Antibody substitutions at the surface of ComG operon protein 7

The antibody Fv described here covered one face of a β-sheet in ComG operon protein 7, from the Bacillus cereus group, together with the neighboring N-terminal helix. This surface mixes exposed hydrophobic side chains with charged ones and offers backbone groups for hydrogen bonding near the C-terminus. All complexes were modeled rather than measured, so every binding outcome is a prediction.

Target sequence: MKLIEQKFLLDELLNQSITDIKKDLQQKEKEGTFFFQYEKGEASGNYVFENDLILVALQCTLKQEAFYTVSFRYRKKDGKIVDWIEG

Starting design: VH: EVQLVESGAEVKKPGASVKVSCKASGYTSKIYTIHWVRQAPGQRLEWMGWIHFFLGVAKYSQKFQDRVTITRDTSASTAYMELSSLRSEDTAIYYCARELPLRNKKPSPSGSRGLEYWGQGTLVTVSS VL: QSALTQPASVSGSPGQSITISCTGTSSDIGDGYAVSWFQQHPGKAPKLMLYDVSKRPSGVSSRFSGSKSGNTASLTISGLQAEDEADYYCSSGTSSGTLVFGGGTKLTVL

Backbone model:
């Protein structure tokens, strides 16, 4: 699979997983982990609370085993991502 | 500024294991990736693996995957590389290095793979 | 190991420009995986000179530039100076989330 195709699939998986992560985090009050299974692959990760922000790190993995990791800070009160770290 | 400080030099016999530590210090982020790279005397750099410090996910070079384990202790801000079943050809300097973070909204499967900060290196000597 | 191919040595005179090549495959460099370059003086840890083909980290001279064409990445050092004499390594990411180094190039400044 070419890199550009992997990027498209991983971007779709990321967008889908962020929606579910935000929904899951609405019910959380302390640090934890998550795991979501999708047709194209999976998203898993950790989160911790930082004052009014939640630091989230996730790994998105395609069924073809291509993957990446990304981190972001999420502000629960307005639903916005206020920091974004790829790597 | 980020600093990586490795444990001291080791002398080992063939068949033993070695565990090198890499303590990270510096500004603010809990999110970083630590790589392990070795260099035998007069030889090229060899990549061994990396660990995502917060997630605890690791990847290994195919060459080393059967003998290397990379771990971390989040409370100590320390990564570890353990190499087992040592041989004379494992005599090398072992470096830890921190991957340069990228700040953008679009995912990339490879990350930057730029190794910006390096430890001072740990000499491991395997004597027969 | 599927090492990237670099020339074993290159040389140049002070003030000249030199180029070091790093050749991979259509599955790594040719597919757009990130390429980095490292400078290493004897007895020292490597120093990152370029990442993502052509980007310079803070504190690296603009005399160091990078490019890519097809399966080959290139490091160009303009205005050669004595302190540029060192070993130079390229690296590339891979589709499996790993990293591979080139064999290294010794730059001699004559």
């Amino acid at each position: 699979m070419k890199l550009i195709e992997q990027k498209f699939l991983l971007d779709e998986l990321l967008n889908q997983s962020i929606t579910d992560i935000k929904k899951d985090l609405q019910q959380k009050e302390k640090e934890g982990t998550f795991f979501f299974q999708y047709e194209k692959g999976e998203a898993s990760g950790n989160y911790v609370f930082e004052n009014d922000l939640i630091l989230v790190a996730l790994q998105c993995t395609l069924k073809q085993e291509a993957f990446y990791t990304v981190s972001f800070r999420y502000r629960k009160k307005d639903g916005k991502i206020v920091d974004w770290i790829e790597g | 500024e980020v600093q990586l400080v490795e444990s001291g030099a080791e002398v080992k016999k063939p068949g033993a294991s070695v565990k090198v530590s890499c303590k990270a210090s510096g500004y603010t982020s809990k999110i970083y990736t630590i790589h392990w790279v070795r260099q035998a005397p007069g030889q090229r750099l060899e990549w061994m693996g990396w660990i995502h410090f917060f997630l605890g996910v690791a990847k290994y070079s195919q060459k080393f995957q059967d003998r290397v384990t990379i771990t971390r202790d989040t409370s100590a801000s320390t990564a570890y590389m353990e190499l087992s079943s040592l041989r004379s050809e494992d005599t090398a300097i072992y470096y830890c290095a921190r991957e340069l973070p990228l700040r953008n909204k679009k995912p990339s499967p490879s990350g930057s793979r730029g190794l910006e900060y390096w430890g001072q290196g740990t000499l491991v000597t395997v004597s027969s | 190991q599927s090492a990237l191919t670099q020339p074993a040595s290159v040389s140049g005179s002070p003030g000249q420009s030199i180029t070091i090549s790093c050749t991979g495959t259509s599955s790594d460099i040719g597919d757009g995986y990130a390429v980095s370059w490292f400078q290493q003086h004897p007895g020292k840890a490597p120093k990152l000179m370029l990442y993502d083909v052509s980007k310079r980290p803070s504190g690296v001279s603009s005399r160091f530039s990078g490019s890519k064409s097809g399966n080959t990445a290139s490091l160009t050092i303009s205005g050669l100076q004595a302190e540029d004499e060192a070993d130079y390594y390229c690296s590339s990411g891979t589709s499996s989330g790993t990293l591979v180094f080139g064999g290294g190039t010794k730059l001699t400044v004559l």

Residues are numbered sequentially along each chain, not by an antibody numbering scheme. In the starting model, CDR-H1 and CDR-H2 lay across the sheet, CDR-H3 reached the target's C-terminal strand and the helix, and CDR-L1 met the start of that helix. Each mutant was made from the best design so far and compared with it.

The first mutant, VH L55→I, was predicted to diminish binding sharply. The leucine, in CDR-H2, had rested against target G45, A57 and T69, whereas the isoleucine mutant could not be placed reliably on the target. These small target residues leave room for a side chain to lie close to the sheet. Isoleucine has the same volume as leucine but branches nearer the backbone, which may have spoiled that fit.

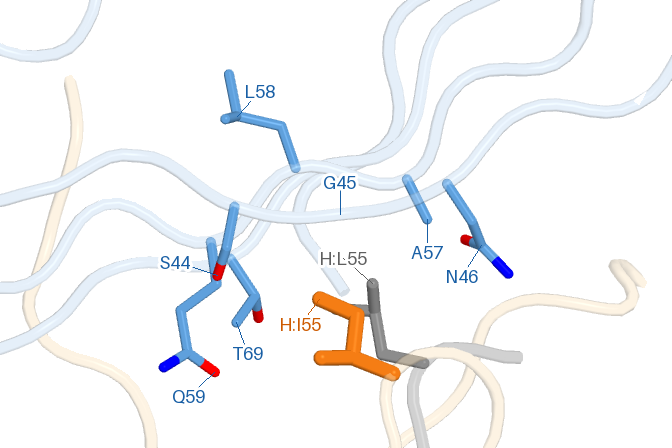
VH L55→I near target G45, A57 and T69, with the old side chain gray, the new one orange and target residues blue. Throughout, dashed lines are the polar contacts of just the one model drawn; some don't hold up in repeat predictions, and the text doesn't count them.

Pairing VH S29→V with VH L55→S also greatly diminished predicted binding. VH S29, in CDR-H1, had only grazed target I85, and the mutant had no dependable binding position. Serine would leave much of the leucine's hydrophobic site empty, a plausible cause, although the two substitutions were not separated.

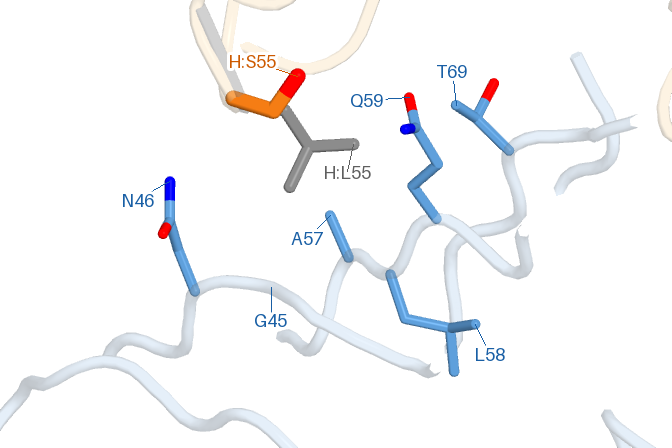
VH L55→S near target G45, A57 and T69, with the mutant laid onto the earlier design's pose.

VH K59→W with VL Y33→A was predicted to diminish binding severely. The CDR-H2 lysine had leaned on target F67, while the CDR-L1 tyrosine had covered target L3 and hydrogen-bonded to target Q6. The mutant's placement was uncertain. Crowding beside the phenylalanine, the loss of the tyrosine ring, or both could have been responsible.

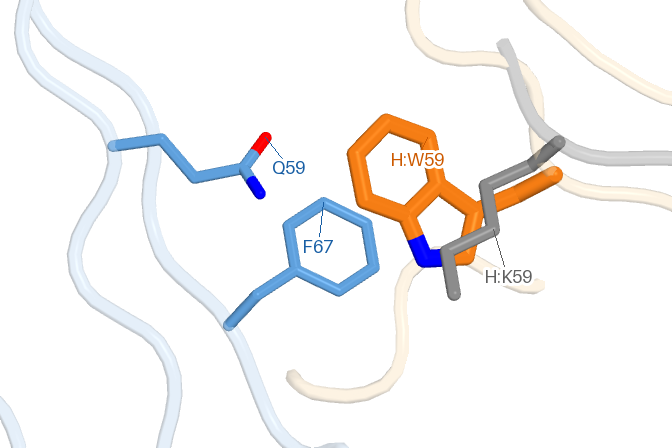
VH K59→W beside target Q59 and F67.

A large drop in predicted binding followed VH I31→F with VH P109→A. The CDR-H1 isoleucine had sat among target L55, S71 and I85, and the CDR-H3 proline against target L3 and L10 in the helix. No trustworthy complex emerged. Phenylalanine may have been too large for the first site, while alanine would offer less surface and less loop rigidity at the second.

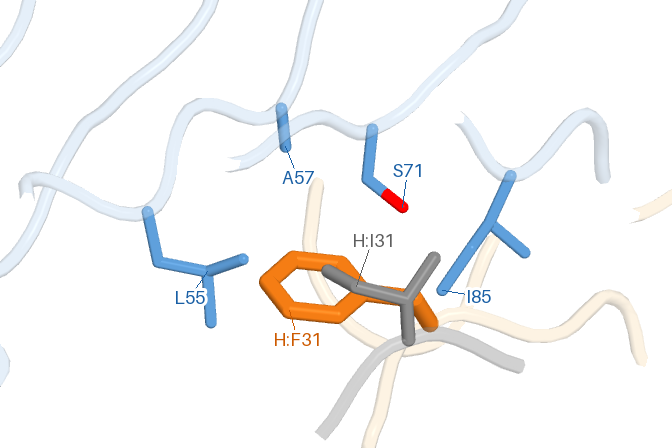
VH I31→F among target L55, A57, S71 and I85.

The CDR-H3 mutant VH S108→D with VH P109→L was likewise predicted to diminish binding greatly, and its position on the target was unresolved. The backbone of VH S108 had hydrogen-bonded to target E86. Aspartate would put a negative charge near that glutamate, and leucine would remove the proline's constraint on the loop, so either could have contributed.

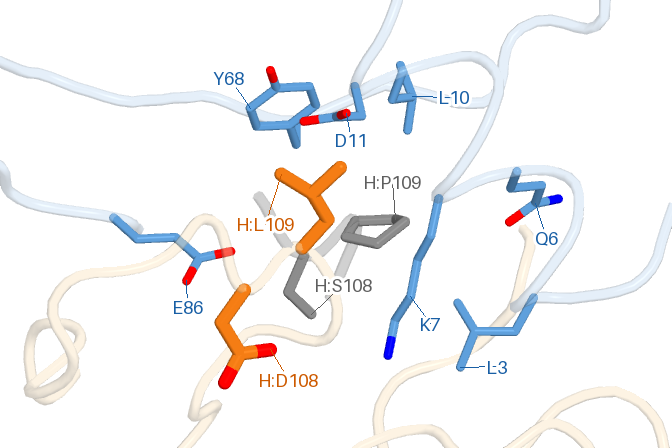
VH S108→D and P109→L near target L3, L10 and E86, with the mutant laid onto the earlier design's pose.

Combining VH I31→G and VH T33→V in CDR-H1 diminished predicted binding by a wide margin. The threonine had only brushed the target's terminal G87, but glycine removed the whole side chain that had bridged target L55 and I85. That loss is a reasonable suspect, though the mutant gave no reliable complex in which to check it.

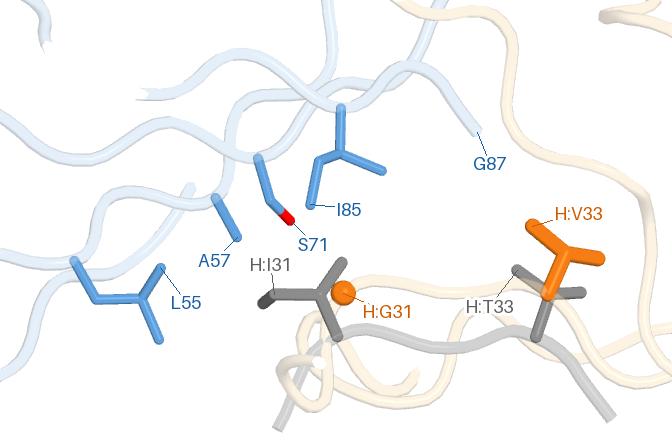
VH I31→G and T33→V near target L55, S71, I85 and G87.

VL G97→N, in CDR-L3, was predicted to boost binding. Glycine had made only glancing contact with target F67, whereas asparagine lay against that residue and hydrogen-bonded to its backbone. A short amide suits an exposed backbone group because it supplies a partner without adding charge. Elsewhere, VH L55 gained contact with target N46 and VH P107 with target W84, while VL Y33 lost its hydrogen bond to target Q6. This mutant became the best design so far.

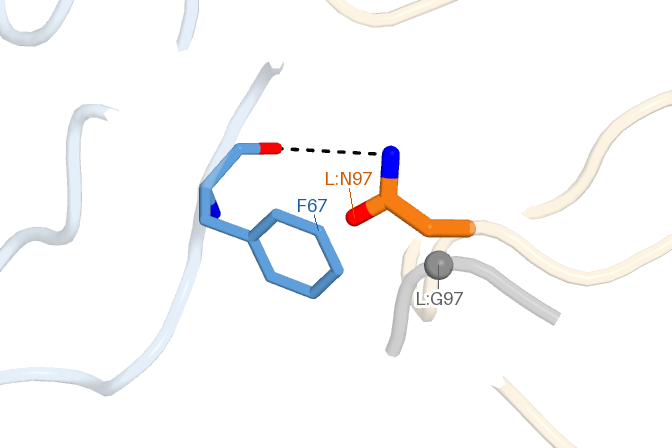
VL G97→N beside target F67.

On that background, VH S108→W with VH P109→E was predicted to diminish binding steeply. The serine's backbone had still been bonded to target E86, and the proline had nestled among target L3, K7, L10 and Y68. The mutant could not be positioned with confidence. A bulky ring and a charge in a largely hydrophobic site may each have disturbed the loop.

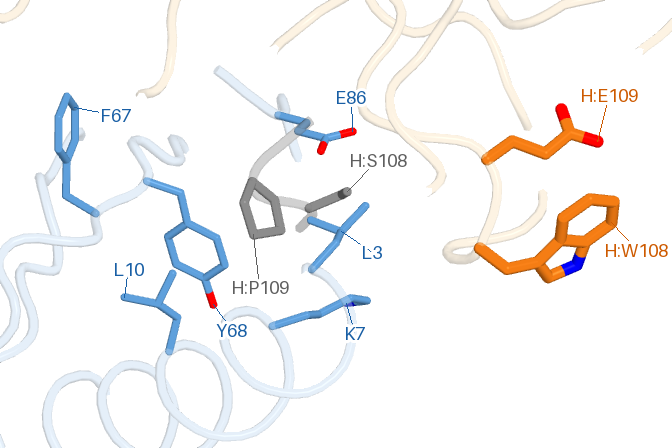
VH S108→W and P109→E near target L3, K7, L10, Y68 and E86, with the mutant laid onto the earlier design's pose.

The single substitution VH H52→Q greatly diminished predicted binding. This CDR-H2 histidine had pressed against target T69, and without it the model found no convincing arrangement. Glutamine keeps hydrogen-bonding capacity but is flexible, which suggests that the flat ring mattered, either against the sheet or in supporting its own loop.

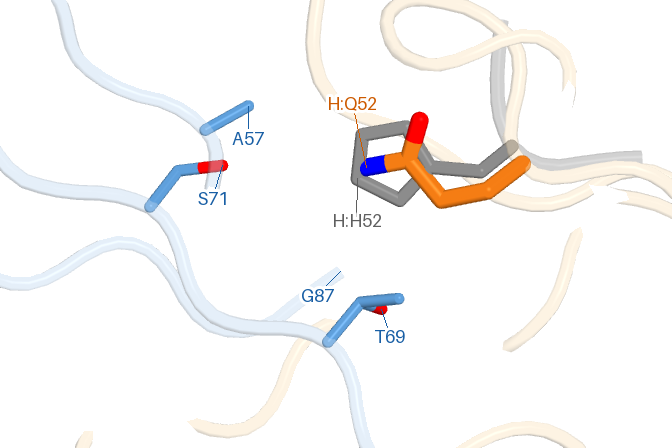
VH H52→Q near target A57, T69, S71 and G87.

Together, VH N104→H and VL S95→P were predicted to boost binding. In CDR-H3, the histidine kept the asparagine's backbone-to-backbone hydrogen bond with target W84 and added both a hydrogen bond and close contact with target E86. An imidazole can donate to a carboxylate, making it a sensible partner here. The backbone hydrogen bond from VH S108 to that glutamate was lost. In CDR-L3, proline merely skimmed target Q6, as serine had. The new contacts point toward the histidine, but neither substitution was tested alone. Both were carried forward with VL N97 as the best design so far.

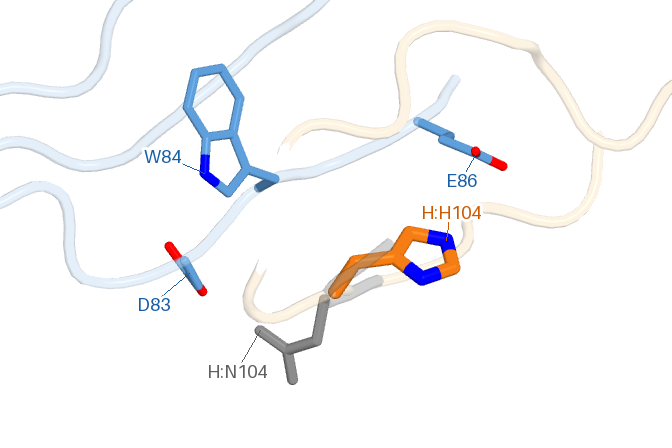
VH N104→H beside target D83, W84 and E86.

VL Y33→A, now on its own, was predicted to diminish binding. The tyrosine had covered target L3, which alanine scarcely reached. VL P95 picked up contact with that leucine, but apparently not enough to replace an aromatic ring over an exposed hydrophobic side chain.

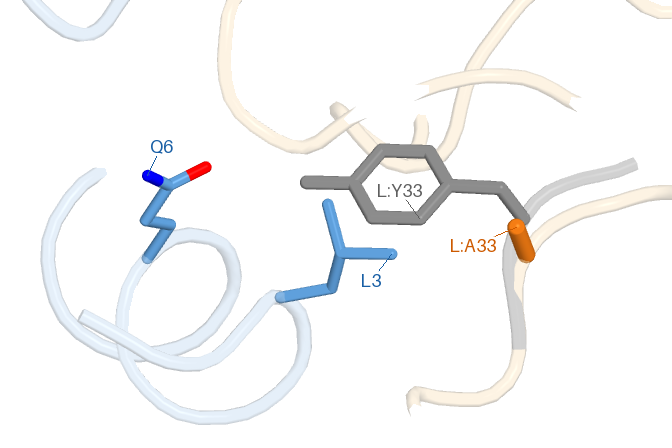
VL Y33→A near target L3 and Q6.

For VH K30→M, predicted binding was strongly diminished and the complex was poorly defined. The CDR-H1 lysine had lain against target L55, a contact that methionine might have been expected to keep. Lost attraction to nearby target E50 is one possibility, but no salt bridge had been modeled, so the contacts leave this result unexplained.

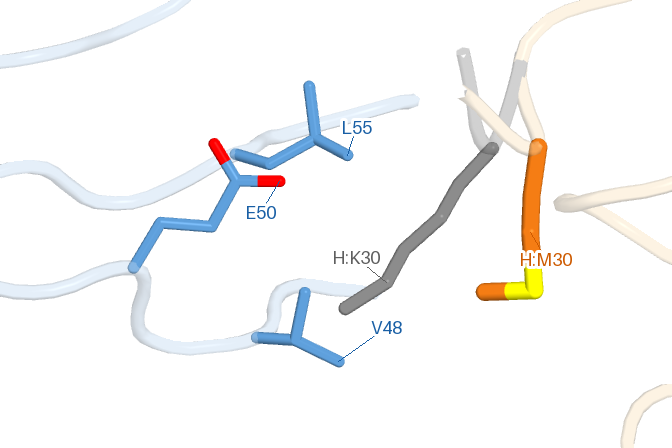
VH K30→M near target V48, E50 and L55, with the mutant laid onto the earlier design's pose.

VH K106→H with VL D31→L was predicted to diminish binding heavily. At the CDR-H3 position, lysine and histidine both made only marginal contact with target W84. The CDR-L1 aspartate, however, had touched target K2 and L3 and hydrogen-bonded to the L3 backbone, while leucine held no lasting contact. Aspartate is well suited to the free backbone NH groups at the start of a helix, so its loss is the likelier cause, though it was not isolated.

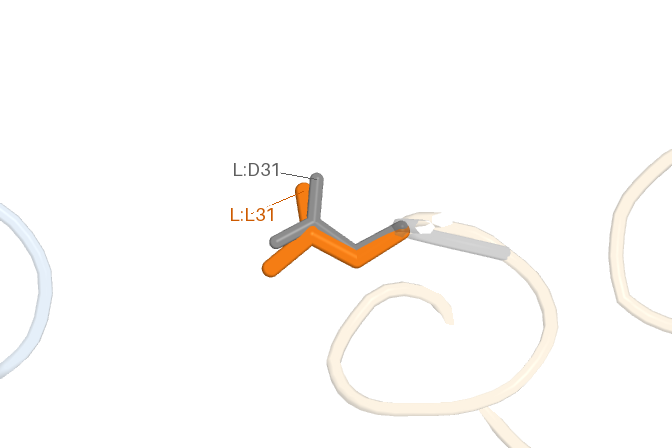
VL D31→L, with the old binder laid onto the new pose and no target residue close enough to be drawn.

VH S110→D, in CDR-H3, diminished predicted binding. Serine had hydrogen-bonded to target K7. Aspartate might have formed a salt bridge with that lysine, but it instead lost the contact and came within faint reach of target E86, a like charge. New hydrogen bonds from VH H52 to the target G87 backbone and from the VH S108 backbone to target E86 evidently did not compensate.

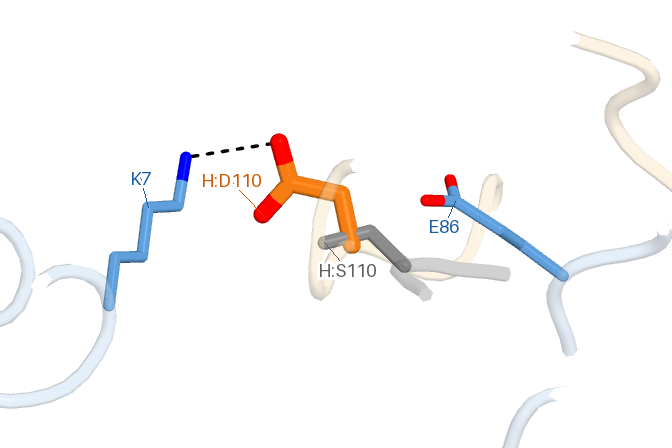
VH S110→D near target K7 and E86.

The substitution VH T33→N was predicted to diminish binding substantially. Asparagine made fuller contact with target G87 than threonine had, and VH H52 gained a hydrogen bond to that residue's backbone. These contacts do not explain the result, which shows that added contacts need not mean a better design.

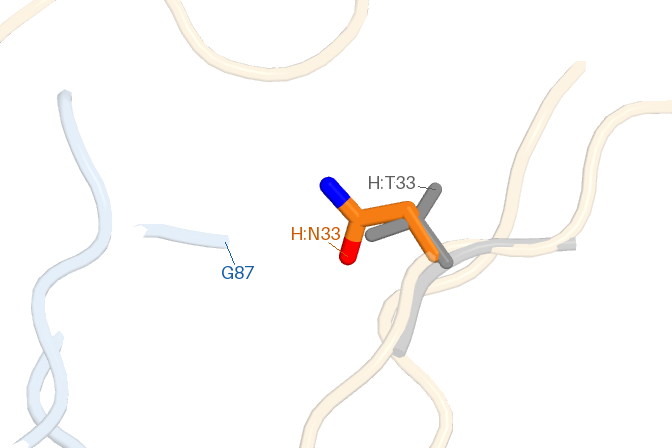
VH T33→N beside target G87.

With VH L55→F, predicted binding was again greatly diminished. Leucine had fitted against target G45, N46, A57, L58 and T69, and the phenylalanine mutant had no credible placement. Taken with the isoleucine and serine mutants, this suggests that the site selects for leucine's size and shape, and that hydrophobicity alone is insufficient.

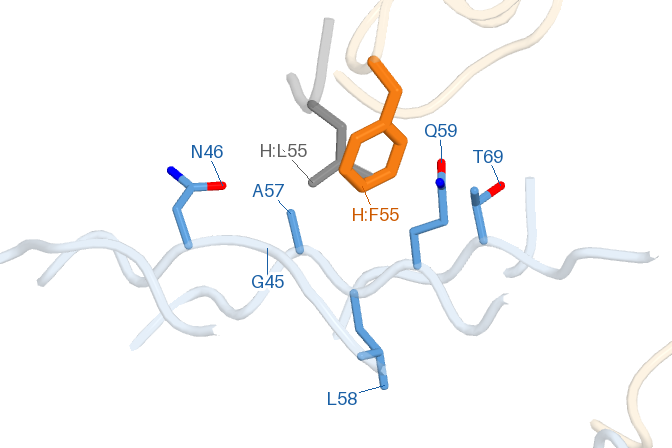
VH L55→F near target G45, N46, A57, L58 and T69.

The best design overall carried VH N104→H, VL S95→P and VL G97→N. It was predicted to bind far better than the starting design, although its modeled interface was only moderately certain.

Final design: VH: EVQLVESGAEVKKPGASVKVSCKASGYTSKIYTIHWVRQAPGQRLEWMGWIHFFLGVAKYSQKFQDRVTITRDTSASTAYMELSSLRSEDTAIYYCARELPLRHKKPSPSGSRGLEYWGQGTLVTVSS VL: QSALTQPASVSGSPGQSITISCTGTSSDIGDGYAVSWFQQHPGKAPKLMLYDVSKRPSGVSSRFSGSKSGNTASLTISGLQAEDEADYYCSSGTPSNTLVFGGGTKLTVL

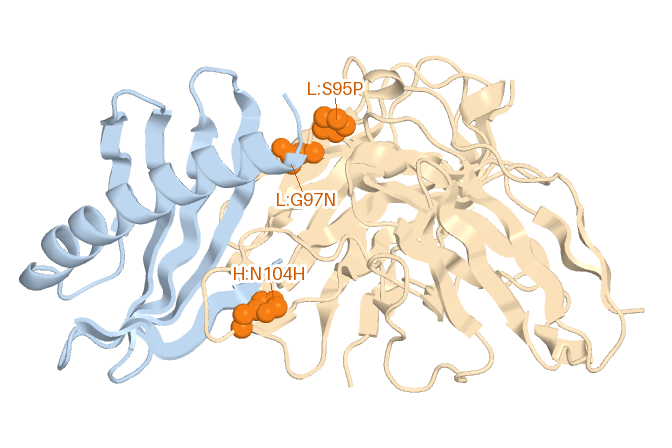
The whole final complex, with the target pale blue, the binder pale orange and the side chains that differ from the start as orange spheres.

On this target, the predictions favor closely fitted side chains over the sheet: leucine at VH 55, the histidine ring at VH 52 against target T69, and lysine at VH 30, with VH I31 spanning target L55 and I85. VH W50, F54 and V57 also covered the sheet but were never varied. Along the C-terminal strand, the favored design used backbone hydrogen bonds from VH L102 and H104 to target E86 and W84, and a histidine side chain to engage E86. VH R103 formed a salt bridge with target D83, although it also sat near the like charge of target R73.

Around the helix, the predictions favor an aromatic ring at VL 33 over target L3, a small hydroxyl at VH 110 for target K7, and probably aspartate at VL 31 and proline at VH 109, both changed only in double mutants. At VL 97, they favor a short amide that reaches the backbone of target F67. They argue against reshaping the side chains on the sheet, replacing VH T33 or bringing acidic residues near target E86. Both predicted gains kept the hydrophobic contacts on the sheet largely intact and added a side-chain hydrogen bond to a target group already within reach.